# Reading a minibinder's interface with a phage protein, edit by edit

The target is a phage protein, or possibly one domain of it: MFISSGSGLIRVEFKNDIFLIQGDDIIKMSYDEIKKICHTLESRGKVNAVIDIGDLWVTLYEVSEGFNIEDENNILAIDKRTDLLDVLKAYEQSNGGRKAVLIYQKPHSCGTASIISNIEGEADTYMCVLKAGGDRHPDFVSIRQNGEEISLSKSEAEAMIKYLTTVTPSMKG

The starting binder is an 80-residue minibinder: MLSPSEQERRARHRAIREGEAAFLQRFMAQLRAEIADLERQLEQAPNNRKLLVQLAWARNDYDLAEKKYQFVMRKLAELG

Structure prediction before any mutation:
Amino acid sequence: MFISSGSGLIRVEFKNDIFLIQGDDIIKMSYDEIKKICHTLESRGKVNAVIDIGDLWVTLYEVSEGFNIEDENNILAIDKRTDLLDVLKAYEQSNGGRKAVLIYQKPHSCGTASIISNIEGEADTYMCVLKAGGDRHPDFVSIRQNGEEISLSKSEAEAMIKYLTTVTPSMKG
Amino acid sequence: MLSPSEQERRARHRAIREGEAAFLQRFMAQLRAEIADLERQLEQAPNNRKLLVQLAWARNDYDLAEKKYQFVMRKLAELG
């Protein structure tokens, strides 16, 4: 699989992870990394942005379909945002389908995250820590999906972790 | 002496990074203006949750742009 980079091409390889290759430049992406990048590309539209995830930087330009992706020593310019979305789709088709991905939201000082659903058409899950203030009031974790909310105390959240750890190995995907 | 493929790689990196540096300067200036405008609006509506969220995102975007600008300038210096 190849994607356009100016007058050149980037070769795409799937070897547990996703590899983008142009001459001596090799950029490795995990599923979680490309999923977060593509989610940002789809949700933010054509805006200026800088994204950092893992060891990667991504630069988005408001006036261009192209963008840059780089790590410490390698840099690639990709002509079209949709090419990376197509790489993600091809990887999912060859690697067991979609997986749910945890994304910490920015600004993450509020302890906010979301889970991108692996099921087409299903709602994402939004989570945040509700700080009650002071030492006299407990914190809660809020979990929202489709406008419905549950709130868990610390102890309830710990019990939920134990239950989920117990049952997930036997769940069908 | 650098190989022909390494010379091409360095030239490509330099071209991309020069473009990034120019872009990041413009983007940081845009974000500074947006932050100043949001701060001005918040003076009139200090508890406006939508404006507070927008300000938090603009500040986060500025911090990332500044970090990447410093990274890009370092890489340009390494290329000479």
């Amino acid at each position: 699989m190849f994607i356009s980079s100016g007058s050149g091409l980037i070769r795409v390889e799937f070897k547990n992870d996703i590899f983008l290759i142009q001459g001596d430049d090799i950029i490795k992406m995990s599923y979680d990394e490309i999923k977060k990048i593509c989610h940002t590309l789809e949700s933010r539209g054509k805006v200026n942005a800088v994204i950092d995830i893992g060891d990667l930087w991504v630069t988005l330009y408001e006036v261009s379909e192209g963008f840059n992706i780089e790590d410490e020593n390698n840099i690639l310019a990709i002509d079209k945002r949709t090419d990376l979305l197509d790489v993600l789709k091809a990887y999912e088709q060859s690697n067991g389908g979609r997986k749910a991905v945890l994304i910490y939201q920015k600004p993450h000082s509020c302890g906010t995250a979301s889970i991108i659903s692996n099921i087409e058409g299903e709602a994402d899950t939004y989570m945040c820590v509700l700080k009650a203030g002071g030492d006299r009031h407990p914190d809660f974790v809020s979990i929202r999906q489709n406008g419905e909310e549950i709130s868990l105390s610390k102890s309830e959240a710990e019990a939920m972790i134990k239950y989920l750890t117990t049952v997930t190995p036997s769940m069908k995907g | 002496m650098l190989s022909p493929s390494e010379q091409e790689r360095r030239a490509r990196h330099r071209a991309i990074r020069e473009g990034e540096a120019a872009f990041l300067q413009r983007f940081m200036a845009q974000l500074r203006a947006e932050i100043a405008d949001l701060e001005r609006q918040l003076e009139q509506a200090p508890n406006n949750r939508k404006l507070l969220v927008q300000l938090a995102w603009a500040r986060n975007d500025y911090d990332l742009a500044e970090k990447k600008y410093q990274f890009v300038m370092r890489k340009l210096a390494e290329l000479g």

The site lies mostly on the target's strands and loops. It offers nonpolar surface at V50, W57 and I75, polar groups at N48, T59 and N68, and acids at D24, D25, D52, E70 and E72. The binder meets it with two helices.

All structures here are computed, and every effect comes from a model's assessment of the interface, not from measurement. Each variant is compared with the template, the best design up to that point.

## 1. E20A and K68H

The binder's E20, on helix 1, hydrogen-bonds to target N68 but sits near the like charge of target E70. Its K68, on helix 2, lies against target V50 and W57, hydrogen-bonds to T59 and forms a salt bridge with E70. What happens with alanine at 20 and histidine at 68?

Predicted affinity decreases, so the template stays. A20 only grazes target Y61, while H68 keeps the V50 and W57 contacts without the polar bonds. Those losses probably outweigh any relief from repulsion, though the two edits cannot be judged separately.

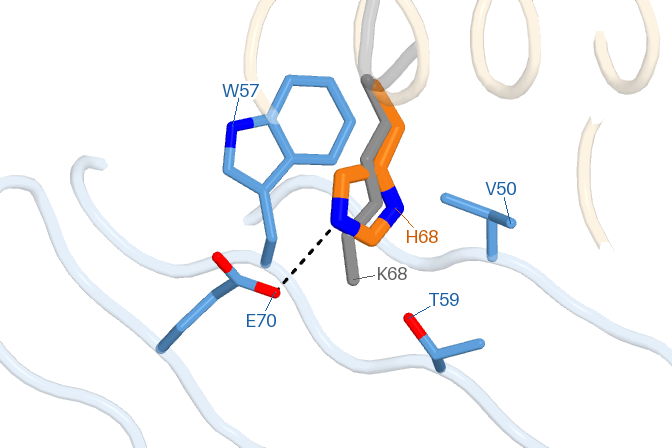
K68H near target V50, W57, T59 and E70, with the old binder laid onto the new pose; in close-ups the old side chain is gray, the new one orange and target residues blue. Here and below, any dashes link polar atoms that lie close in one sampled model; the description keeps to bonds found in a majority of the models.

## 2. D61W

On helix 2, the binder's D61 forms a salt bridge with target R44. How does a tryptophan compare?

This variant is expected to be a weaker binder and is set aside. W61 merely brushes target V50, so a charge pair seems to have been traded for a large ring with little to rest on.

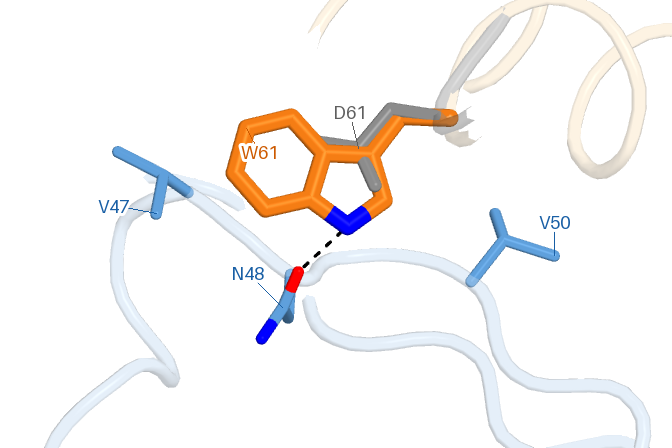
D61W with target V47, N48 and V50, the old binder laid onto the new pose.

## 3. F23Y

The binder's F23, on helix 1, rests against target N48, T59 and Y61. What does adding a hydroxyl do?

The edit is predicted to be harmful and is dropped. Y23 keeps the same neighbours and adds a hydrogen bond to the backbone of target L60, while binder L64 loses touch with target D52. The contacts offer no clear explanation, though stripping water from a hydroxyl can cost more than its new bond repays.

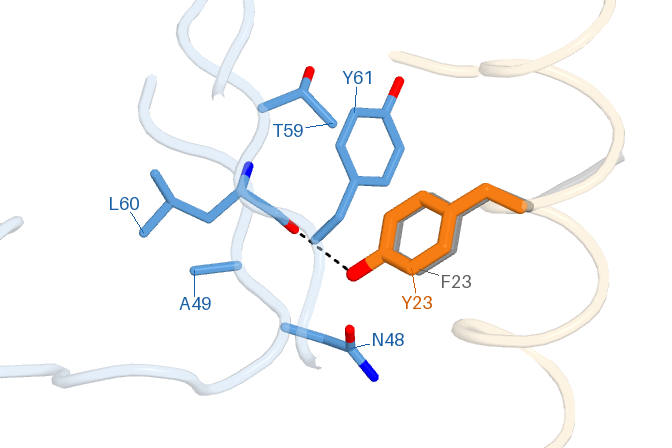
F23Y among target N48, A49, T59, L60 and Y61, the old binder laid onto the new pose.

## 4. F71Y

The binder's F71, on helix 2, lies against target W57 and E72. How does the same substitution fare here?

It is expected to reduce affinity, and the template is unchanged. Y71 keeps W57 and hydrogen-bonds to target E70 but leaves E72. Elsewhere, binder F27 and L64 lose their contacts with target A49 and V50 as other contacts form, so the hydroxyl may be shifting how the helices sit.

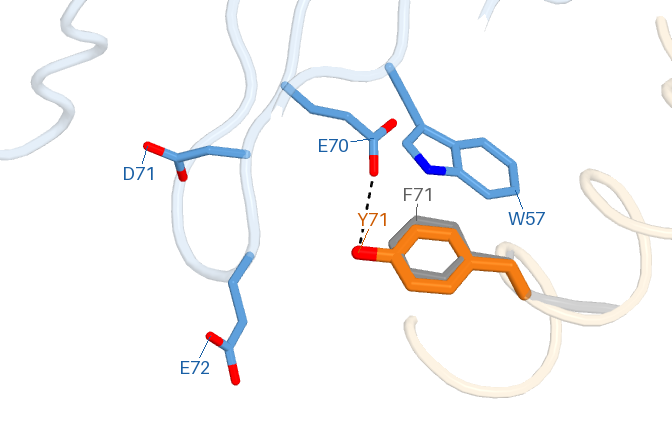
F71Y with target W57, E70, D71 and E72, the old binder laid onto the new pose.

## 5. K75Y

Further along helix 2, the binder's K75 forms a salt bridge with target E72 and hydrogen-bonds to its backbone. What follows if it becomes tyrosine?

Predicted affinity decreases, and the lysine stays. Y75 finds no lasting partner, and binder F71 loses contact with target W57. The lysine probably helps tether this end of the helix to the acidic loop, which a neutral ring does not do.

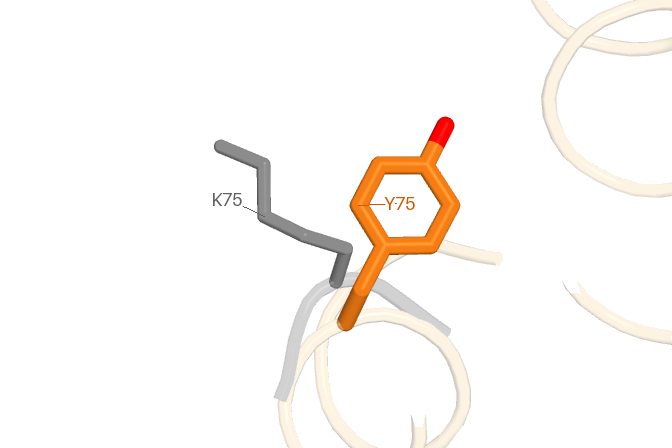
K75Y, the old binder laid onto the new pose, with no target residue close enough to be drawn.

## 6. R9H

Early in helix 1, the binder's R9 lies against target D25, forms a salt bridge with it and hydrogen-bonds to the backbone of N73. What would histidine do there?

The swap is predicted to be harmless, but with no gain it is not kept. H9 gives up those bonds and leans on target D24, and binder E6 no longer sits near that acid. Reduced repulsion may offset the loss, or R9's bonds may simply contribute little.

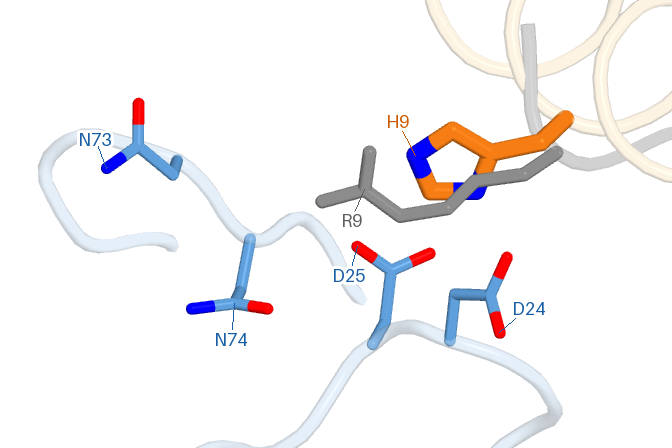
R9H with target D24, D25, N73 and N74.

## 7. L24E

The binder's L24, on helix 1, makes only glancing contact with target V50. What is the effect of glutamate?

The variant is expected to be a much weaker binder and is discarded. The model cannot place it reliably, so there are no new contacts to read. A charge beside nonpolar V50 may be costly to bury, or the leucine may support the binder's own fold.

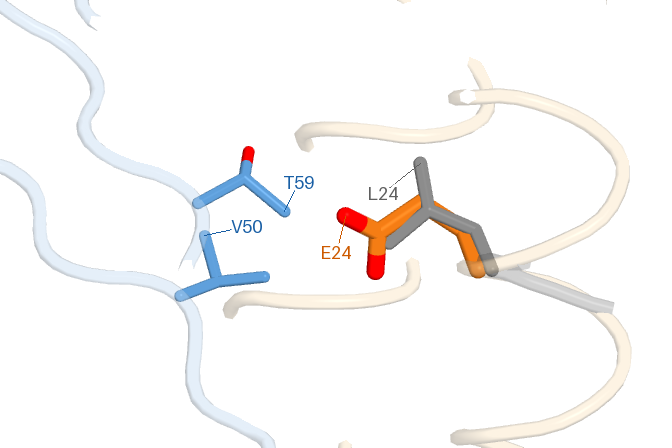
L24E near target V50 and T59, the variant laid onto the earlier design's pose.

## 8. R17Y

The binder's R17, on helix 1, forms a salt bridge with target E70 and lies against I75. How does tyrosine compare?

R17Y is expected to enhance affinity, and this variant becomes the template. Y17 keeps the I75 contact without the salt bridge. Meanwhile binder R9 gains a hydrogen bond to target N74, and binder K67 pairs with target D52. A fairly rigid ring may cover I75 better than a flexible arginine, although the distant changes could also contribute.

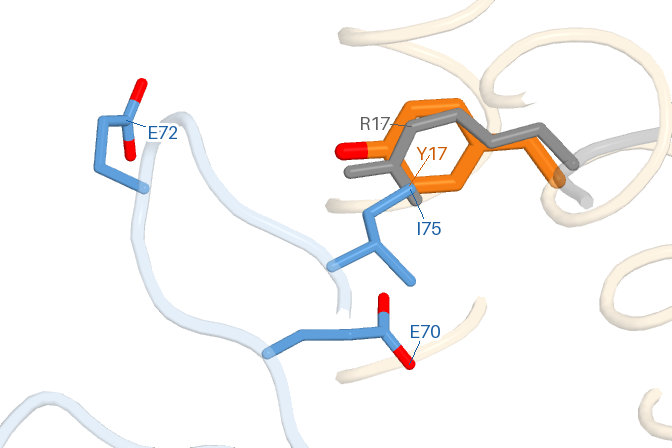
R17Y with target E70, E72 and I75.

## 9. K68E

The binder's K68 lies along target V50 and W57 and pairs with E70. What comes of reversing its charge?

Predicted affinity decreases sharply, no trustworthy binding arrangement emerges, and the edit is dropped. Glutamate would probably repel target E70 and put a carboxylate against nonpolar surface. This fits the first variant, where histidine also lost the charge pair.

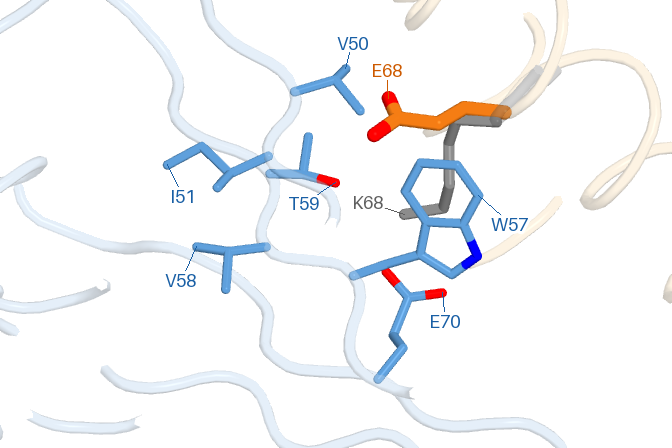
K68E near target V50, I51, W57, V58, T59 and E70, the variant laid onto the earlier design's pose.

## 10. R9N and K75Y

In this template, the binder's R9 bonds to target D25, N73 and N74, and its K75 to target E72 and N73. What happens when they become asparagine and tyrosine?

Together the edits are predicted to be very harmful, so neither is kept. N9 only skims target D24 and D25, Y75 has no steady partner, and binder K67 and F71 both leave target W57. Losing positive charges on both helices may loosen the whole fit. K75Y alone was unfavourable on the earlier template, but R9N's share is unknown.

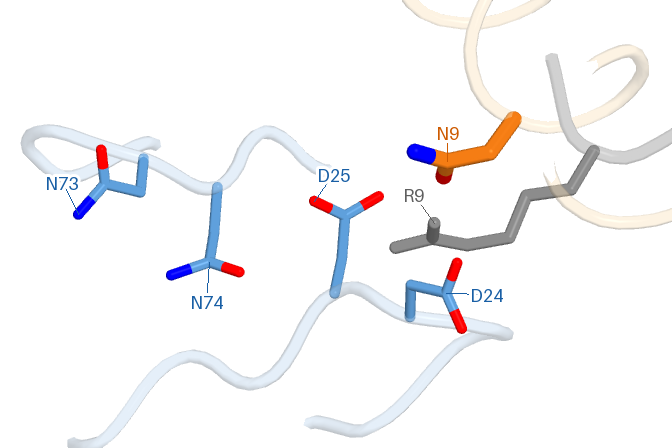
R9N with target D24, D25, N73 and N74.

## 11. R59K and F71R

Both positions are on the binder's helix 2, where R59 has no regular contact with the target and F71 lies against target W57 and E72. What do lysine at 59 and arginine at 71 bring?

Predicted affinity increases, and both edits enter the template. K59 stays clear of the target. R71 keeps the W57 contact, forms salt bridges with target E70 and E72, and hydrogen-bonds to the backbone of D71 and E72. Arginine plausibly suits this spot because its long stem can lie on the tryptophan while its charged tip reaches the acids. That suggests F71R is the source of the gain, but no variant isolates it.

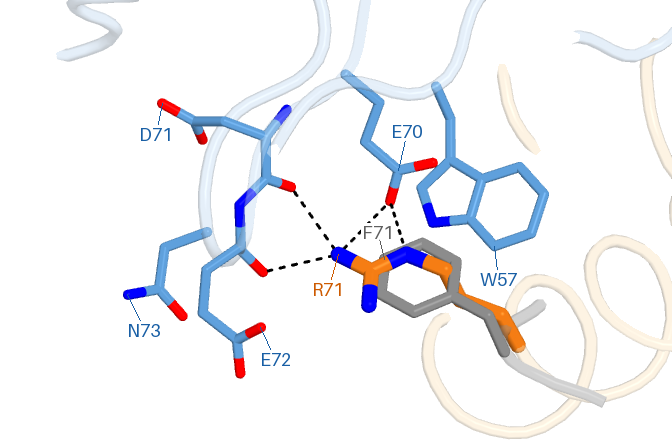
F71R with target W57, E70, D71, E72 and N73.

## 12. R12Q

The binder's R12, on helix 1, rests on target Q22, hydrogen-bonds to its backbone and forms a salt bridge with D25. How does glutamine fare?

A weaker binder is expected, so the arginine remains. Q12 hardly reaches target Q22, and binder I16 loses contact with target A77. The position appears to need arginine's length, its charge or both.

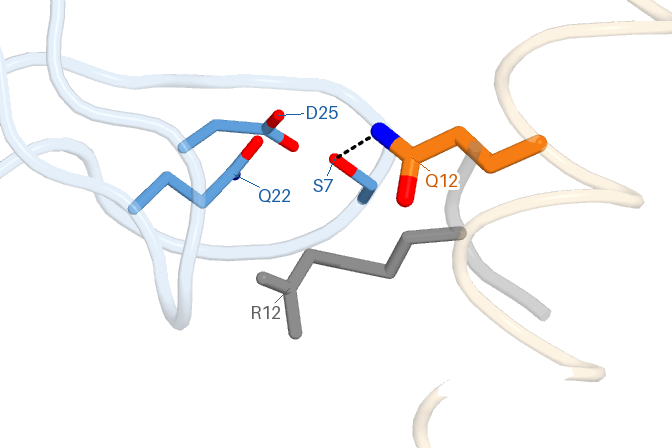
R12Q with target S7, Q22 and D25.

## 13. F27L

The binder's F27, on helix 1, sits against target N48 and A49. What changes with leucine?

Predicted affinity is about the same, and the template keeps phenylalanine. L27 touches the same target residues, which suggests that nonpolar bulk matters more here than an aromatic ring.

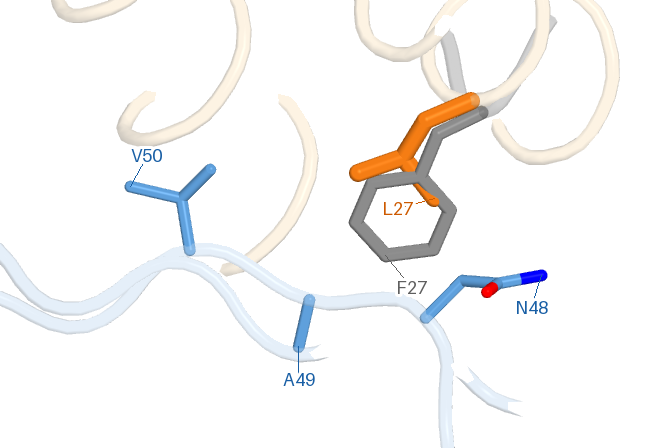
F27L with target N48, A49 and V50.

## 14. S5K and R71K

The binder's S5, near the start of helix 1, is in faint contact with target D24. Its R71 engages target W57, E70, D71 and E72. What if both become lysine?

The pair is expected to leave affinity essentially unchanged and is not adopted. K5 gains a salt bridge with target D24. K71 keeps its bonds to target E70 and the D71 backbone but loses W57 and E72. A gain and a loss may cancel, or both may be small.

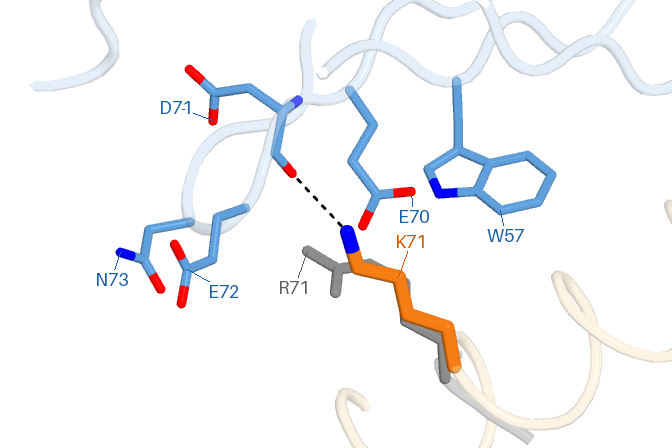
R71K with target W57, E70, D71, E72 and N73.

## 15. A65F

The binder's A65, on helix 2, lies just within reach of target V50. What does phenylalanine do in its place?

The edit is expected to reduce affinity and is left out. F65 presses against target A49 and V50, but binder F27 loses A49. The new ring may be crowding a neighbour instead of filling empty space.

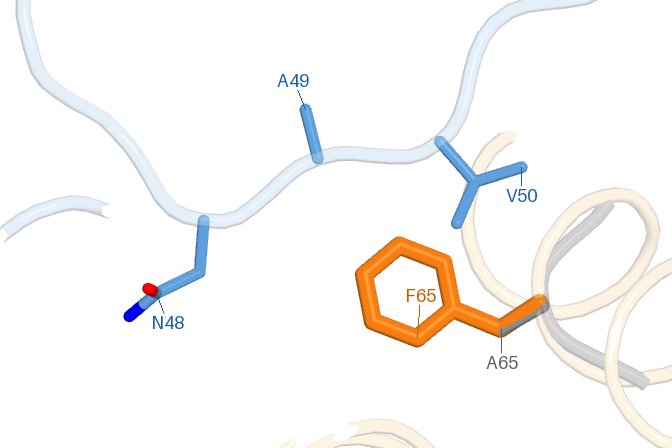
A65F with target N48, A49 and V50, the old binder laid onto the new pose.

## 16. E20R and R49Q

The binder's E20 now lies against target T59 and hydrogen-bonds to T59 and N68, still close to E70. Its R49, on helix 2, has no consistent target contact. What results from arginine at 20 and glutamine at 49?

The variant is expected to be a far weaker binder, with no dependable placement on the target, and the template stands. Arginine might seem a natural partner for target E70, but it may be too bulky here and cannot accept hydrogen bonds as glutamate does. An effect of R49Q cannot be excluded.

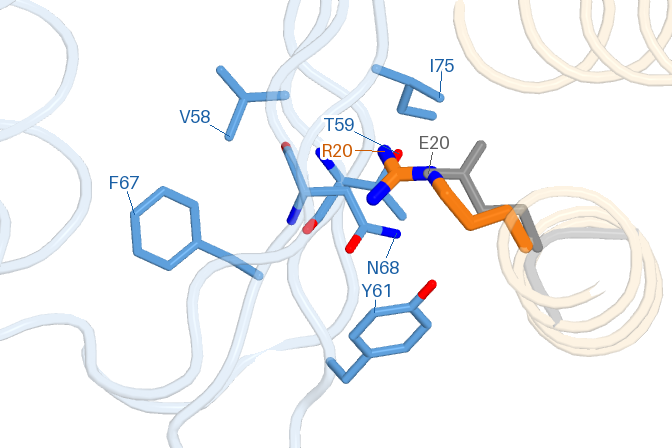
E20R near target V58, T59, Y61, F67, N68 and I75, the variant laid onto the earlier design's pose.

## What the target wants from a binder

The best design is variant 11, which carries R17Y, R59K and F71R and is expected to be a much stronger binder than the start: MLSPSEQERRARHRAIYEGEAAFLQRFMAQLRAEIADLERQLEQAPNNRKLLVQLAWAKNDYDLAEKKYQRVMRKLAELG

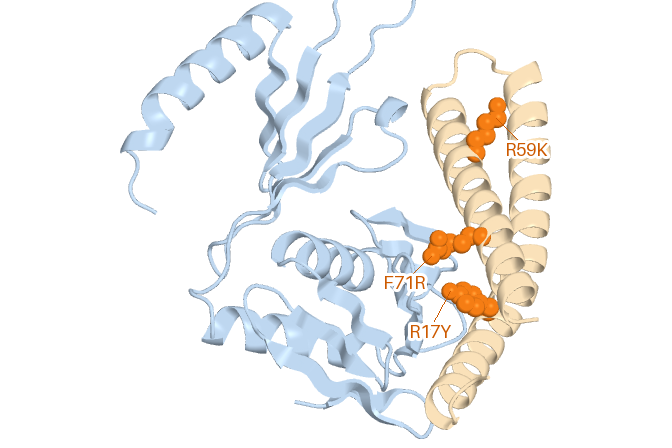
The final complex, with the target pale blue, the binder pale orange and the side chains that differ from the start as orange spheres.

In this confidently modelled interface, the predictions favor long, positive side chains facing the target's acids. Binder R12 pairs with target D25, binder K68 and R71 lie on target W57 while reaching E70, and binder R71 and K75 hold the loop at target E72. Binder D61, which paired with target R44 at the start, is preferred to tryptophan. Position 9 is more forgiving and accepts histidine.

The predictions also favor nonpolar cover. Binder Y17 lies on target I75 beside H13 and I16, and in the final model it also hydrogen-bonds to target E70. Binder F23 and either phenylalanine or leucine at 27 sit against target N48, while binder L64 covers target V50 and W57. Binder E20 seems worth keeping for its hydrogen bonds, although it was only ever changed alongside another edit.

The predictions argue against acids at binder positions 24 and 68, tyrosine at 23, 71 or 75, glutamine at 12, and bulky rings at 61 or 65. An added contact is no guarantee of higher predicted affinity, since it may come at the expense of a neighbour's fit.